Target, a Spo0E-like sporulation regulatory protein from Tumebacillus (possibly a single domain of it): MDRKKEILQRIVTVHGDRTEQLLDQRIEENRVVLENLRAVGASQNVLTDVEKQYADALHLKEAYYALKDQL

Starting binder, a nanobody of 126 residues: QVQLVESGGGLVQAGGSLRLSCAVSGRTDDIFLYGWFRQAPGKEREFVATIIPAVDMTLYADSVKGRFTISRDTAKNMVFLQMNSLKIEDTALYYCAVLYLIPRGSSRPGDENVYWGQGTQVTVSS

Predicted complex (target, then binder):
């Protein structure tokens, strides 16, 4: 599925040279949210959902490097 | 020093609605999240809902998803829990909580940054 490519093309169009910085910012935001949800004792369904969001942010950055010659 | 005062609890028939309020005062500048938790007799305190203003995120335990809504009035430093379609199993003492942001690289347990209100009782009858 090329959904990641579509997302990345929009980000690159809007942010240009700042694309990697934005991807890194999204990864850090999800990490902080996850850490603090664990600290407050959020339910497992919440932790699982946010863990997926964090993994998706990491995979989007991986896709960025794999696809950057096409973007 | 943060102070949290819950209100709005009471007795309600199954299928009914209640709105809980939490007045937040004192140290409010670096609160990372606001939450609602509940504790039924003989059970551990369990997560209900949270709102994380910095990332505009609301999250719910599966047991309340679709029935409860957390919200804030930022100007009044109020947090709310709208509870619809109440079930007998929702009977509990409901607590408002805040968590201050844990500094990056801190080794402190996160529970030292969590503060709780006194709780407000919700009793759902058949």
């Amino acid at each position: 599925m090329d959904r990641k490519k579509e997302i990345l093309q929009r980000i690159v169009t809007v942010h240009g040279d700042r694309t990697e910085q934005l991807l890194d910012q999204r990864i850090e935001e999800n990490r902080v949210v996850l850490e603090n949800l664990r600290a407050v004792g959020a339910s497992q369904n919440v932790l699982t959902d946010v863990e997926k969001q964090y993994a998706d942010a990491l995979h989007l950055k991986e896709a960025y490097y794999a696809l950057k010659d096409q973007l | 020093q943060v102070q949290l005062v819950e209100s709005g609890g009471g007795l309600v028939q199954a299928g009914g609605s209640l709105r809980l309020s939490c007045a937040v005062s004192g140290r409010t500048d670096d609160i990372f999240l606001y939450g609602w938790f509940r504790q039924a007799p003989g059970k551990e305190r369990e997560f209900v809902a949270t709102i994380i203003p910095a990332v505009d995120m609301t999250l719910y335990a599966d047991s309340v998803k679709g029935r409860f809504t957390i919200s804030r009035d930022t100007a009044k430093n109020m947090v709310f829990l709208q509870m619809n379609s109440l079930k007998i199993e929702d009977t509990a003492l409901y607590y408002c909580a805040v968590l201050y942001l844990i500094p990056r690289g801190s080794s402190r347990p996160g529970d030292e940054n969590v503060y709780w209100g006194q709780g407000t009782q919700v009793t759902v009858s058949s």

The site is mostly helical and runs from target Glu28 to Gln53, including a loop at Gly41 to Ser43. Nonpolar binder side chains from the three CDR loops and the framework cover target Val32, Val33, Leu37, Val40 and Val46. Binder Tyr60 and Asp62 hydrogen-bond to target Asn45, while binder Lys65 and Arg104 form salt bridges with target Asp49 and Glu28, respectively.

All structures and outcomes here are computed predictions, and no binding has been measured. Numbering is sequential along each chain and follows no antibody scheme. Each candidate is made by editing the template, the best binder so far, and is compared with it.

## Candidate 1

F32Y/V114I alters Phe32 in CDR1, which lies against target Val32, Val33 and Asn36, and Val114 in CDR3, which contacts target Val40. The candidate ranks far worse and cannot be placed reliably on the target. The added hydroxyl may sit poorly near the valines, but this pair alone cannot separate the two edits.

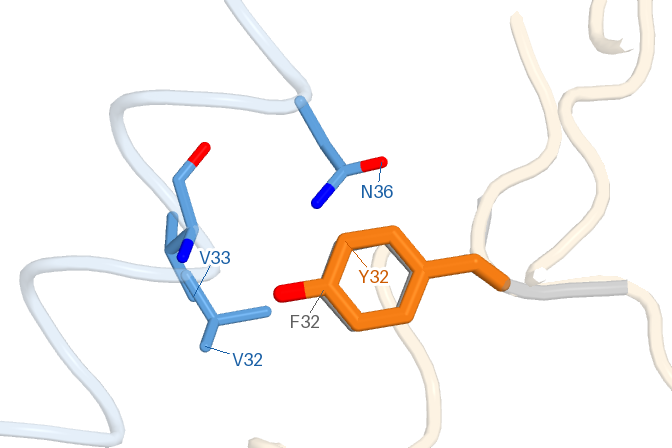
F32Y overlaid on the template's pose near target Val32, Val33 and Asn36, with the old side chain gray, the new one orange and target residues blue. Here and below, any dashes link polar atoms that lie close in one sampled model; the text counts only contacts that most of the models share.

## Candidate 2

N113L replaces a CDR3 asparagine that has no steady contact with the target. The edit is predicted to be severely damaging, leaving the binding mode uncertain. The contacts do not explain this; an effect on the shape of CDR3 is possible.

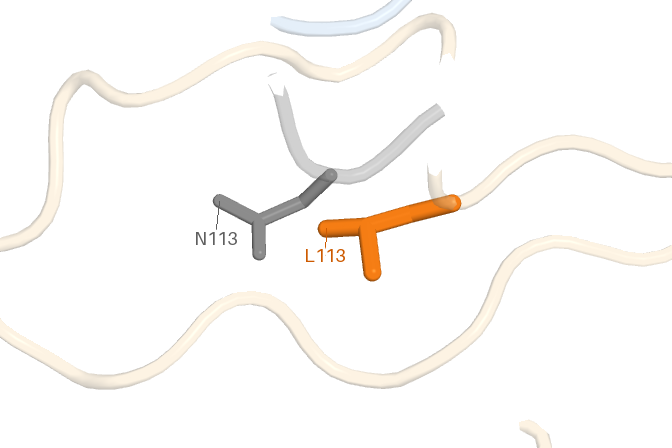
N113L, with no target residue near enough to draw.

## Candidate 3

F32Y/T58R/V114I again edits the residues facing target Val32, Val33, Asn36 and Val40, along with Thr58 in CDR2, which makes no consistent contact. It comes out far behind in the prediction, without a dependable pose. The other two edits already fare badly together, so little is learned about Arg58.

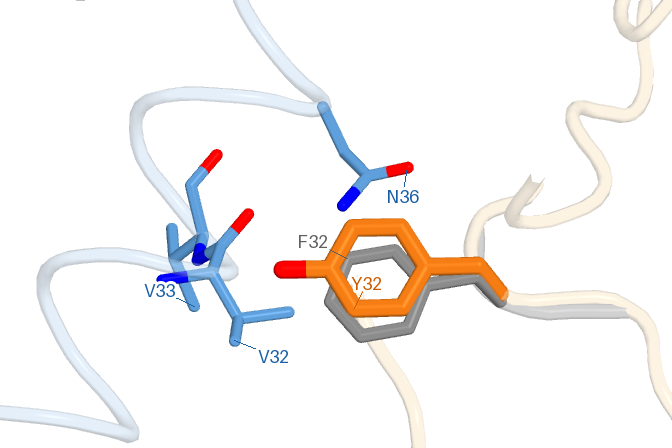
F32Y superposed on the template's pose beside target Val32, Val33 and Asn36.

## Candidate 4

V114I, on its own, adds a carbon to the valine touching target Val40. This candidate ranks better and becomes the template. Ile114 keeps the same partner, and its extra reach probably improves the nonpolar fit. The comparison also points to F32Y as the harmful edit in candidate 1, at least in those surroundings.

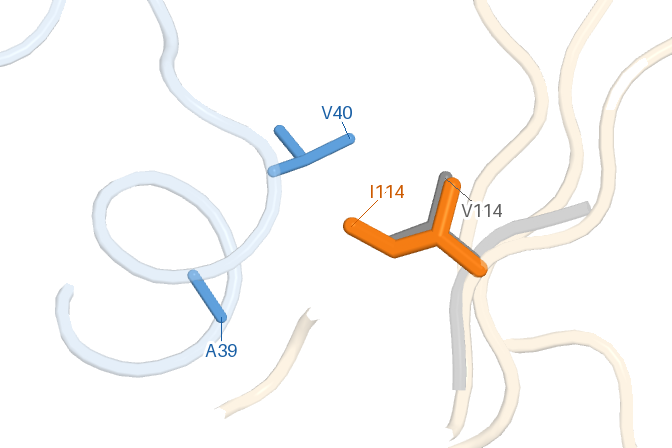
V114I beside target Ala39 and Val40.

## Candidate 5

R104Q/I114F changes two CDR3 residues. Arg104 pairs with target Glu28 and lies against the like-charged target Arg31, while Ile114 contacts target Val40. The combination is predicted to be highly damaging, and no convincing complex emerges. A ring may be too bulky at position 114, although the arginine's charge is removed at the same time.

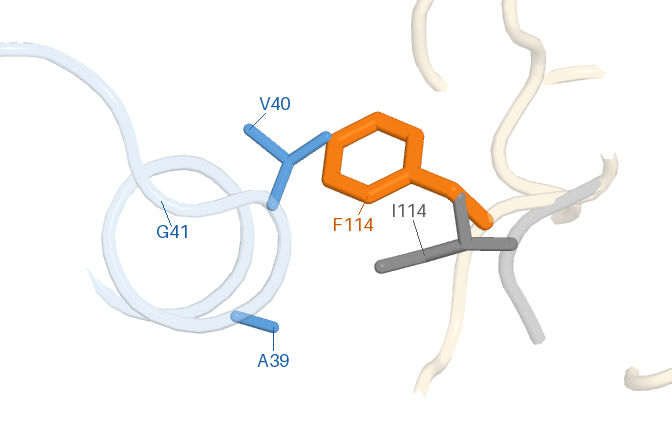
I114F overlaid on the template's pose near target Ala39, Val40 and Gly41.

## Candidate 6

L59I/L101F edits Leu59 in CDR2, which rests on target Leu37 and Val46, and Leu101 in CDR3, which grazes target Val32 and Asn36. The result ranks much worse, with the binder's position unresolved. Branching closer to the backbone could spoil the fit at position 59, or Phe101 could crowd the helix.

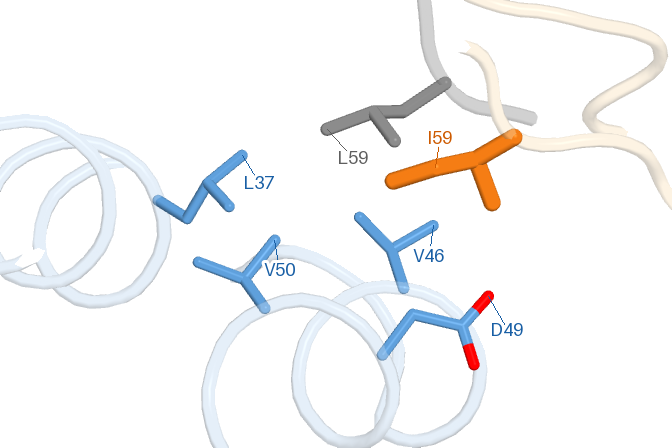
L59I with target Leu37, Val46, Asp49 and Val50.

## Candidate 7

L99D/R104W replaces Leu99 in CDR3, in contact with target Asn36, and Arg104, next to target Glu28 and Arg31. The candidate falls far behind in the prediction and has no reliable placement. Burying a carboxylate near target Val40 would plausibly be costly, but the large tryptophan may also contribute.

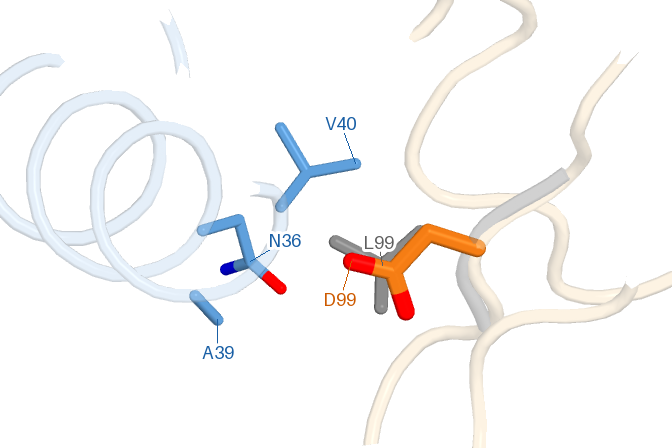
L99D superposed on the template's pose near target Asn36, Ala39 and Val40.

## Candidate 8

L59F/L99A enlarges the leucine on target Leu37 and Val46 and shortens the one on target Asn36. The pair is predicted to be advantageous, and both edits enter the template. Phe59 reaches target Val33 and Val50 as well as the earlier partners, while Ala99 only brushes target Val40. Target Val33 also gains contact with binder Ile52 and loses it with binder Phe32. Broader coverage of the nonpolar patch by the ring is a likely reason, though neither edit is tested alone.

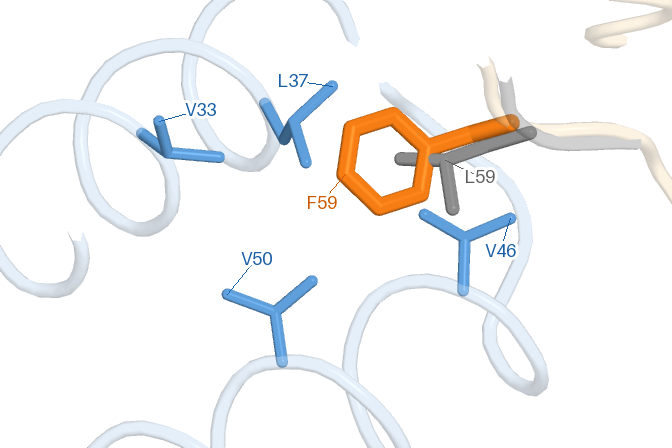
L59F among target Val33, Leu37, Val46 and Val50.

## Candidate 9

F32Y/F59L edits Phe32, now touching target Val32 and Asn36, and Phe59, which spans target Val33, Leu37, Val46 and Val50. It ranks far worse. Tyr32 keeps both partners, whereas Leu59 gives up target Val33 and Val50. That loss is consistent with a benefit from the ring, but F32Y has also accompanied earlier setbacks.

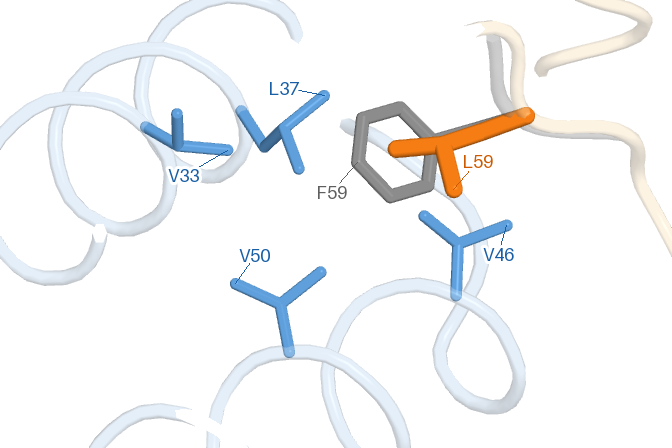
F59L with target Val33, Leu37, Val46 and Val50.

## Candidate 10

F32Y/L33I/A54K changes Phe32, against target Val32 and Asn36; its CDR1 neighbor Leu33, against target Val40; and Ala54 in CDR2, which has no steady partner. This candidate comes out ahead in the prediction, and all three edits are carried forward. Ile33 touches target Asn36 and Leu37 in addition to Val40, Tyr32 retains the phenylalanine's contacts, and Lys54 gains no lasting ones. The wider packing of Ile33 may explain the gain, though no edit is isolated. Tyr32 is evidently acceptable in this setting.

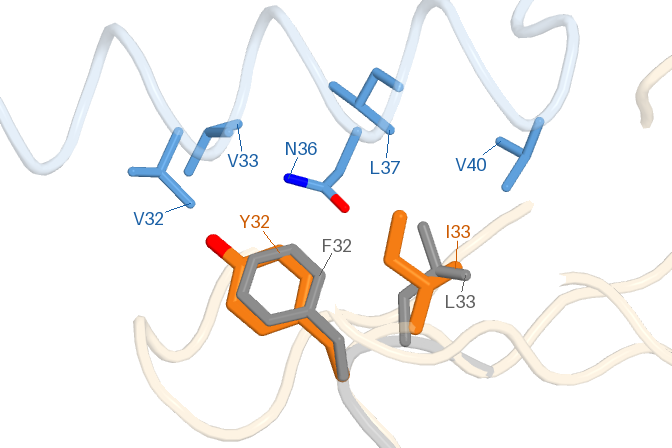
L33I and F32Y facing target Val32, Val33, Asn36, Leu37 and Val40.

## Candidate 11

T50W/V55H places rings in CDR2, at Thr50, which lightly touches target Leu37, and Val55, which meets target Glu29 and Val33. The edits are predicted to be strongly damaging, and the pose becomes uncertain. Tryptophan may not fit beside target Leu37, and histidine may suit target Val33 less well than valine does.

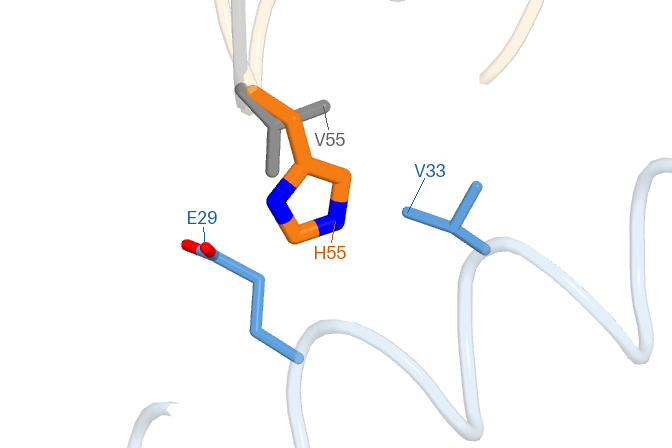
V55H overlaid on the template's pose near target Glu29 and Val33.

## Candidate 12

Y100F removes the hydroxyl from a CDR3 tyrosine that only skims target Asn36. The edit is predicted to be tolerated, with little change in rank, and is not retained. Phe100 makes the same marginal contact, suggesting that the hydroxyl contributes little.

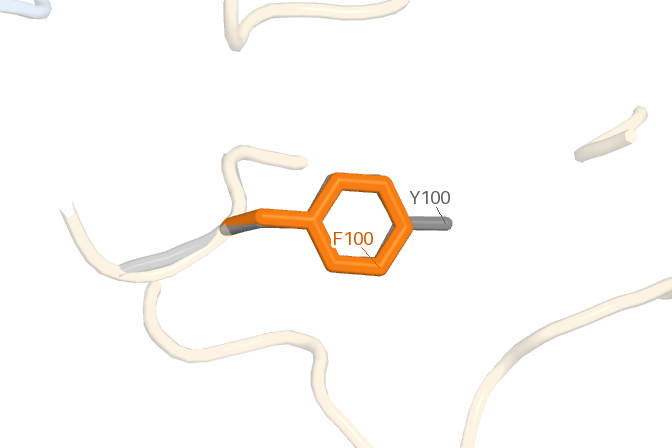
Y100F, with no target residue close enough to appear.

## Candidate 13

I33N/F59R introduces polar side chains at Ile33, on target Asn36, Leu37 and Val40, and at Phe59, on target Val33, Leu37, Val46 and Val50. The candidate ranks much worse and lacks a credible pose. An amide and a charge are probably poor partners for this largely hydrocarbon surface, even with target Asp49 nearby, but their separate effects are unknown.

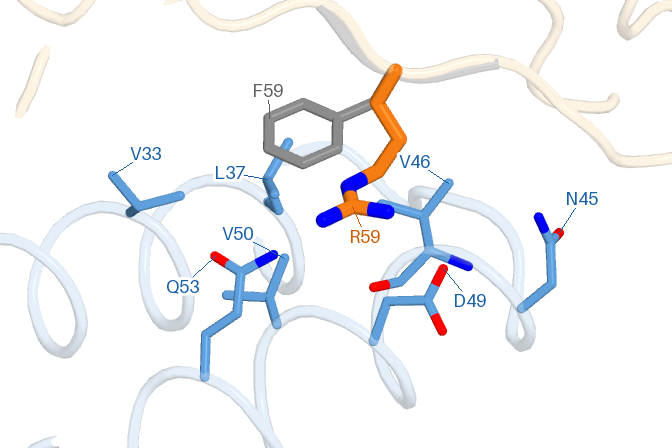
F59R superposed on the template's pose among target Val33, Leu37, Asn45, Val46, Asp49, Val50 and Gln53.

## Candidate 14

F59Y adds a hydroxyl to the ring covering target Val33, Leu37, Val46 and Val50. It comes out about level in the prediction, so the template keeps Phe59. Tyr59 preserves all these contacts, although binder Met57 loses touch with target Val33. The ring itself seems to be what matters here.

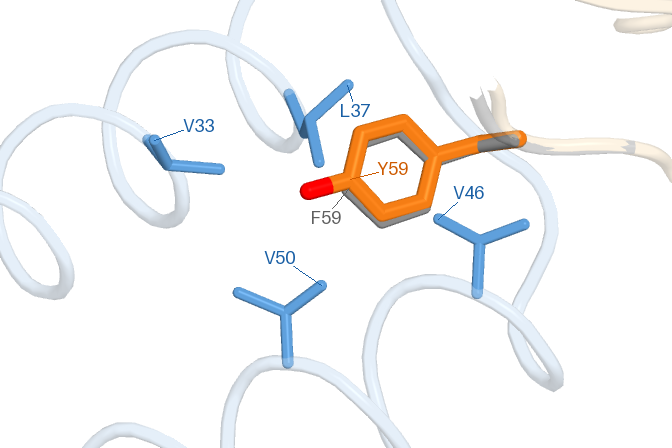
F59Y against target Val33, Leu37, Val46 and Val50.

## Candidate 15

R104Q alone neutralizes the arginine that bridges to target Glu28 and sits close to target Arg31. The rank is essentially unchanged, and the edit is not adopted. Gln104 still contacts target Arg31, but both the salt bridge and the like-charge pairing are gone, and these losses may offset each other. This makes I114F the likelier problem in candidate 5, although the template has since changed.

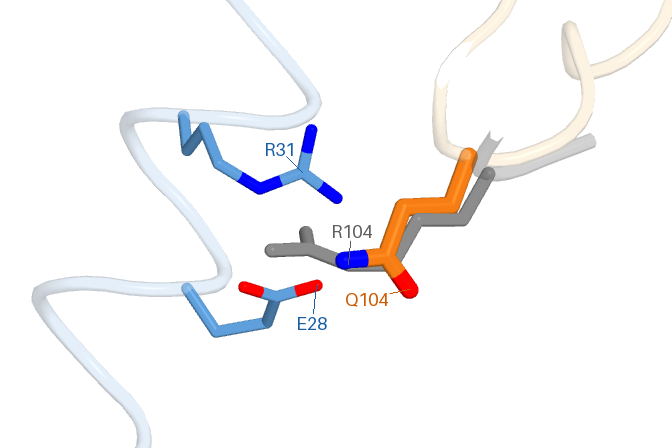
R104Q near target Glu28 and Arg31.

## Candidate 16

I52W/A99M enlarges Ile52 in CDR2, currently touching target Leu37, and Ala99, in slight contact with target Val40. The candidate comes out far behind in the prediction, with no well-defined binding mode. Crowding is a reasonable inference, perhaps chiefly from tryptophan, since earlier templates accommodate leucine at position 99.

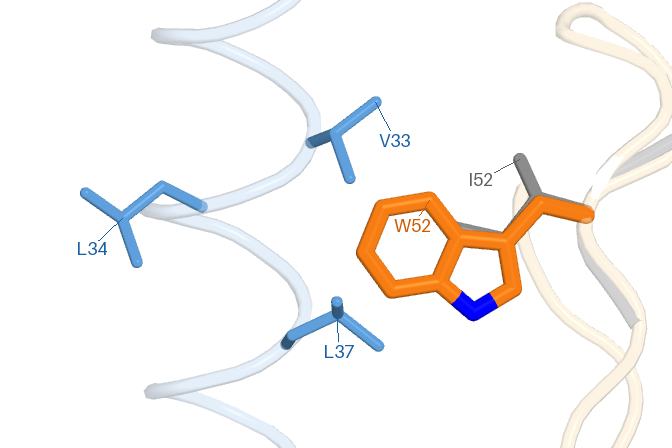
I52W overlaid on the template's pose near target Val33, Leu34 and Leu37.

## Candidate 17

Y100E puts an acid in place of the tyrosine that grazes target Asn36. The prediction rates it as tolerated, about even with the template, which stays as it is. Glu100 keeps that faint contact. Acceptance of both phenylalanine and glutamate suggests that this side chain lies largely outside the interface.

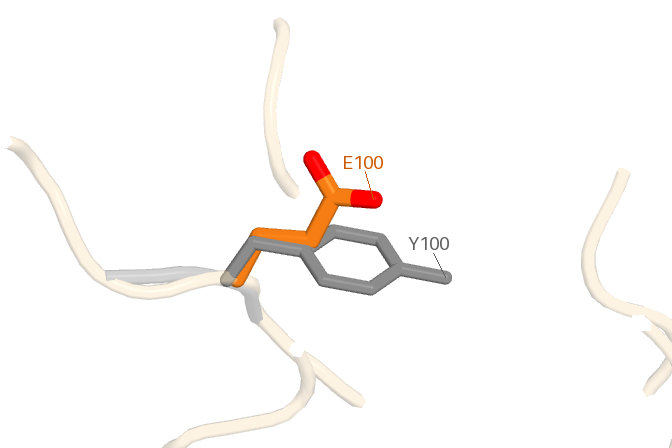
Y100E, with no target residue within drawing range.

## Candidate 18

Y32H/Y100L/I102V edits Tyr32, on target Val32 and Asn36; the peripheral Tyr100; and Ile102 in CDR3, which lies against target Asn36 and hydrogen-bonds to it through the backbone. The combination ranks far worse, and the binder cannot be positioned with confidence. Given the tolerance at position 100, the smaller side chains at 32 and 102 are the likelier causes, possibly because they loosen the fit around target Asn36.

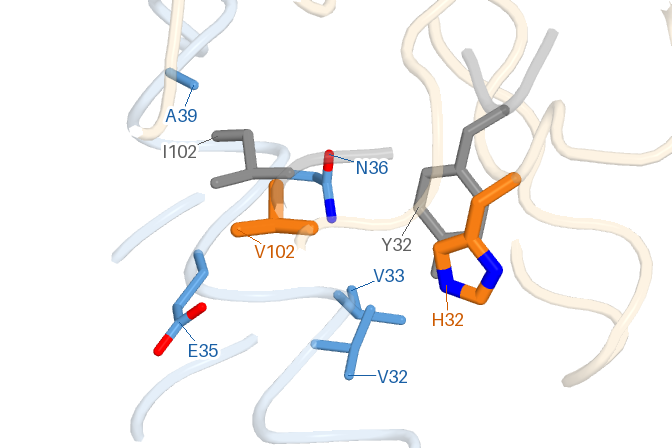
Y32H and I102V with target Val32, Val33, Glu35, Asn36 and Ala39.

## Final design and preferences of the site

The best design overall is candidate 10, which carries F32Y/L33I/A54K/L59F/L99A/V114I relative to the start. It ranks far better than the starting binder, and its predicted interface is of moderate confidence.

Final sequence: QVQLVESGGGLVQAGGSLRLSCAVSGRTDDIYIYGWFRQAPGKEREFVATIIPKVDMTFYADSVKGRFTISRDTAKNMVFLQMNSLKIEDTALYYCAVAYLIPRGSSRPGDENIYWGQGTQVTVSS

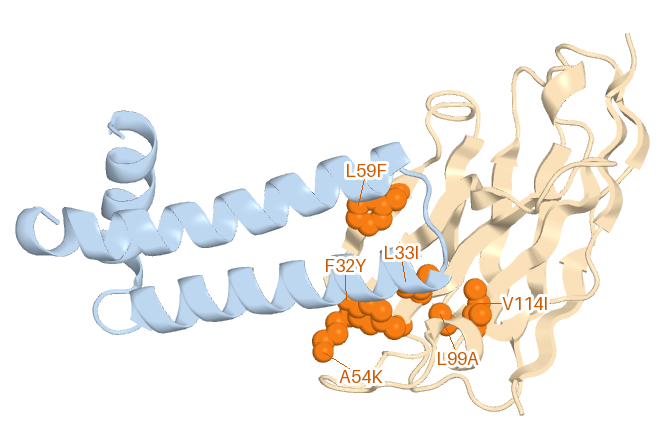
The whole final complex, with the target pale blue, the binder pale orange and side chains that differ from the start shown as orange spheres.

The predictions favor close nonpolar coverage of target Val33, Leu37, Val40, Val46 and Val50. On the binder, this means phenylalanine or tyrosine at 59 and isoleucine at 33 and 114, with direct evidence of a gain only for Ile114. Binder Phe37 and Phe47, Ile52, Val55 and Met57 complete the modelled packing. Target Asn36 is met by binder Ile102 and by a ring at 32, where tyrosine is acceptable only in some surroundings, and target Asn45 hydrogen-bonds to binder Tyr60 and Asp62. Binder position 100 is permissive, and the salt bridge from Arg104 appears dispensable.

The predictions disfavor leucine at binder position 113. On the weaker evidence of combined edits, they also argue against strongly polar or charged side chains at 33, 59 and 99, bulky rings at 50, 52 and 114, and smaller residues at 32 and 102.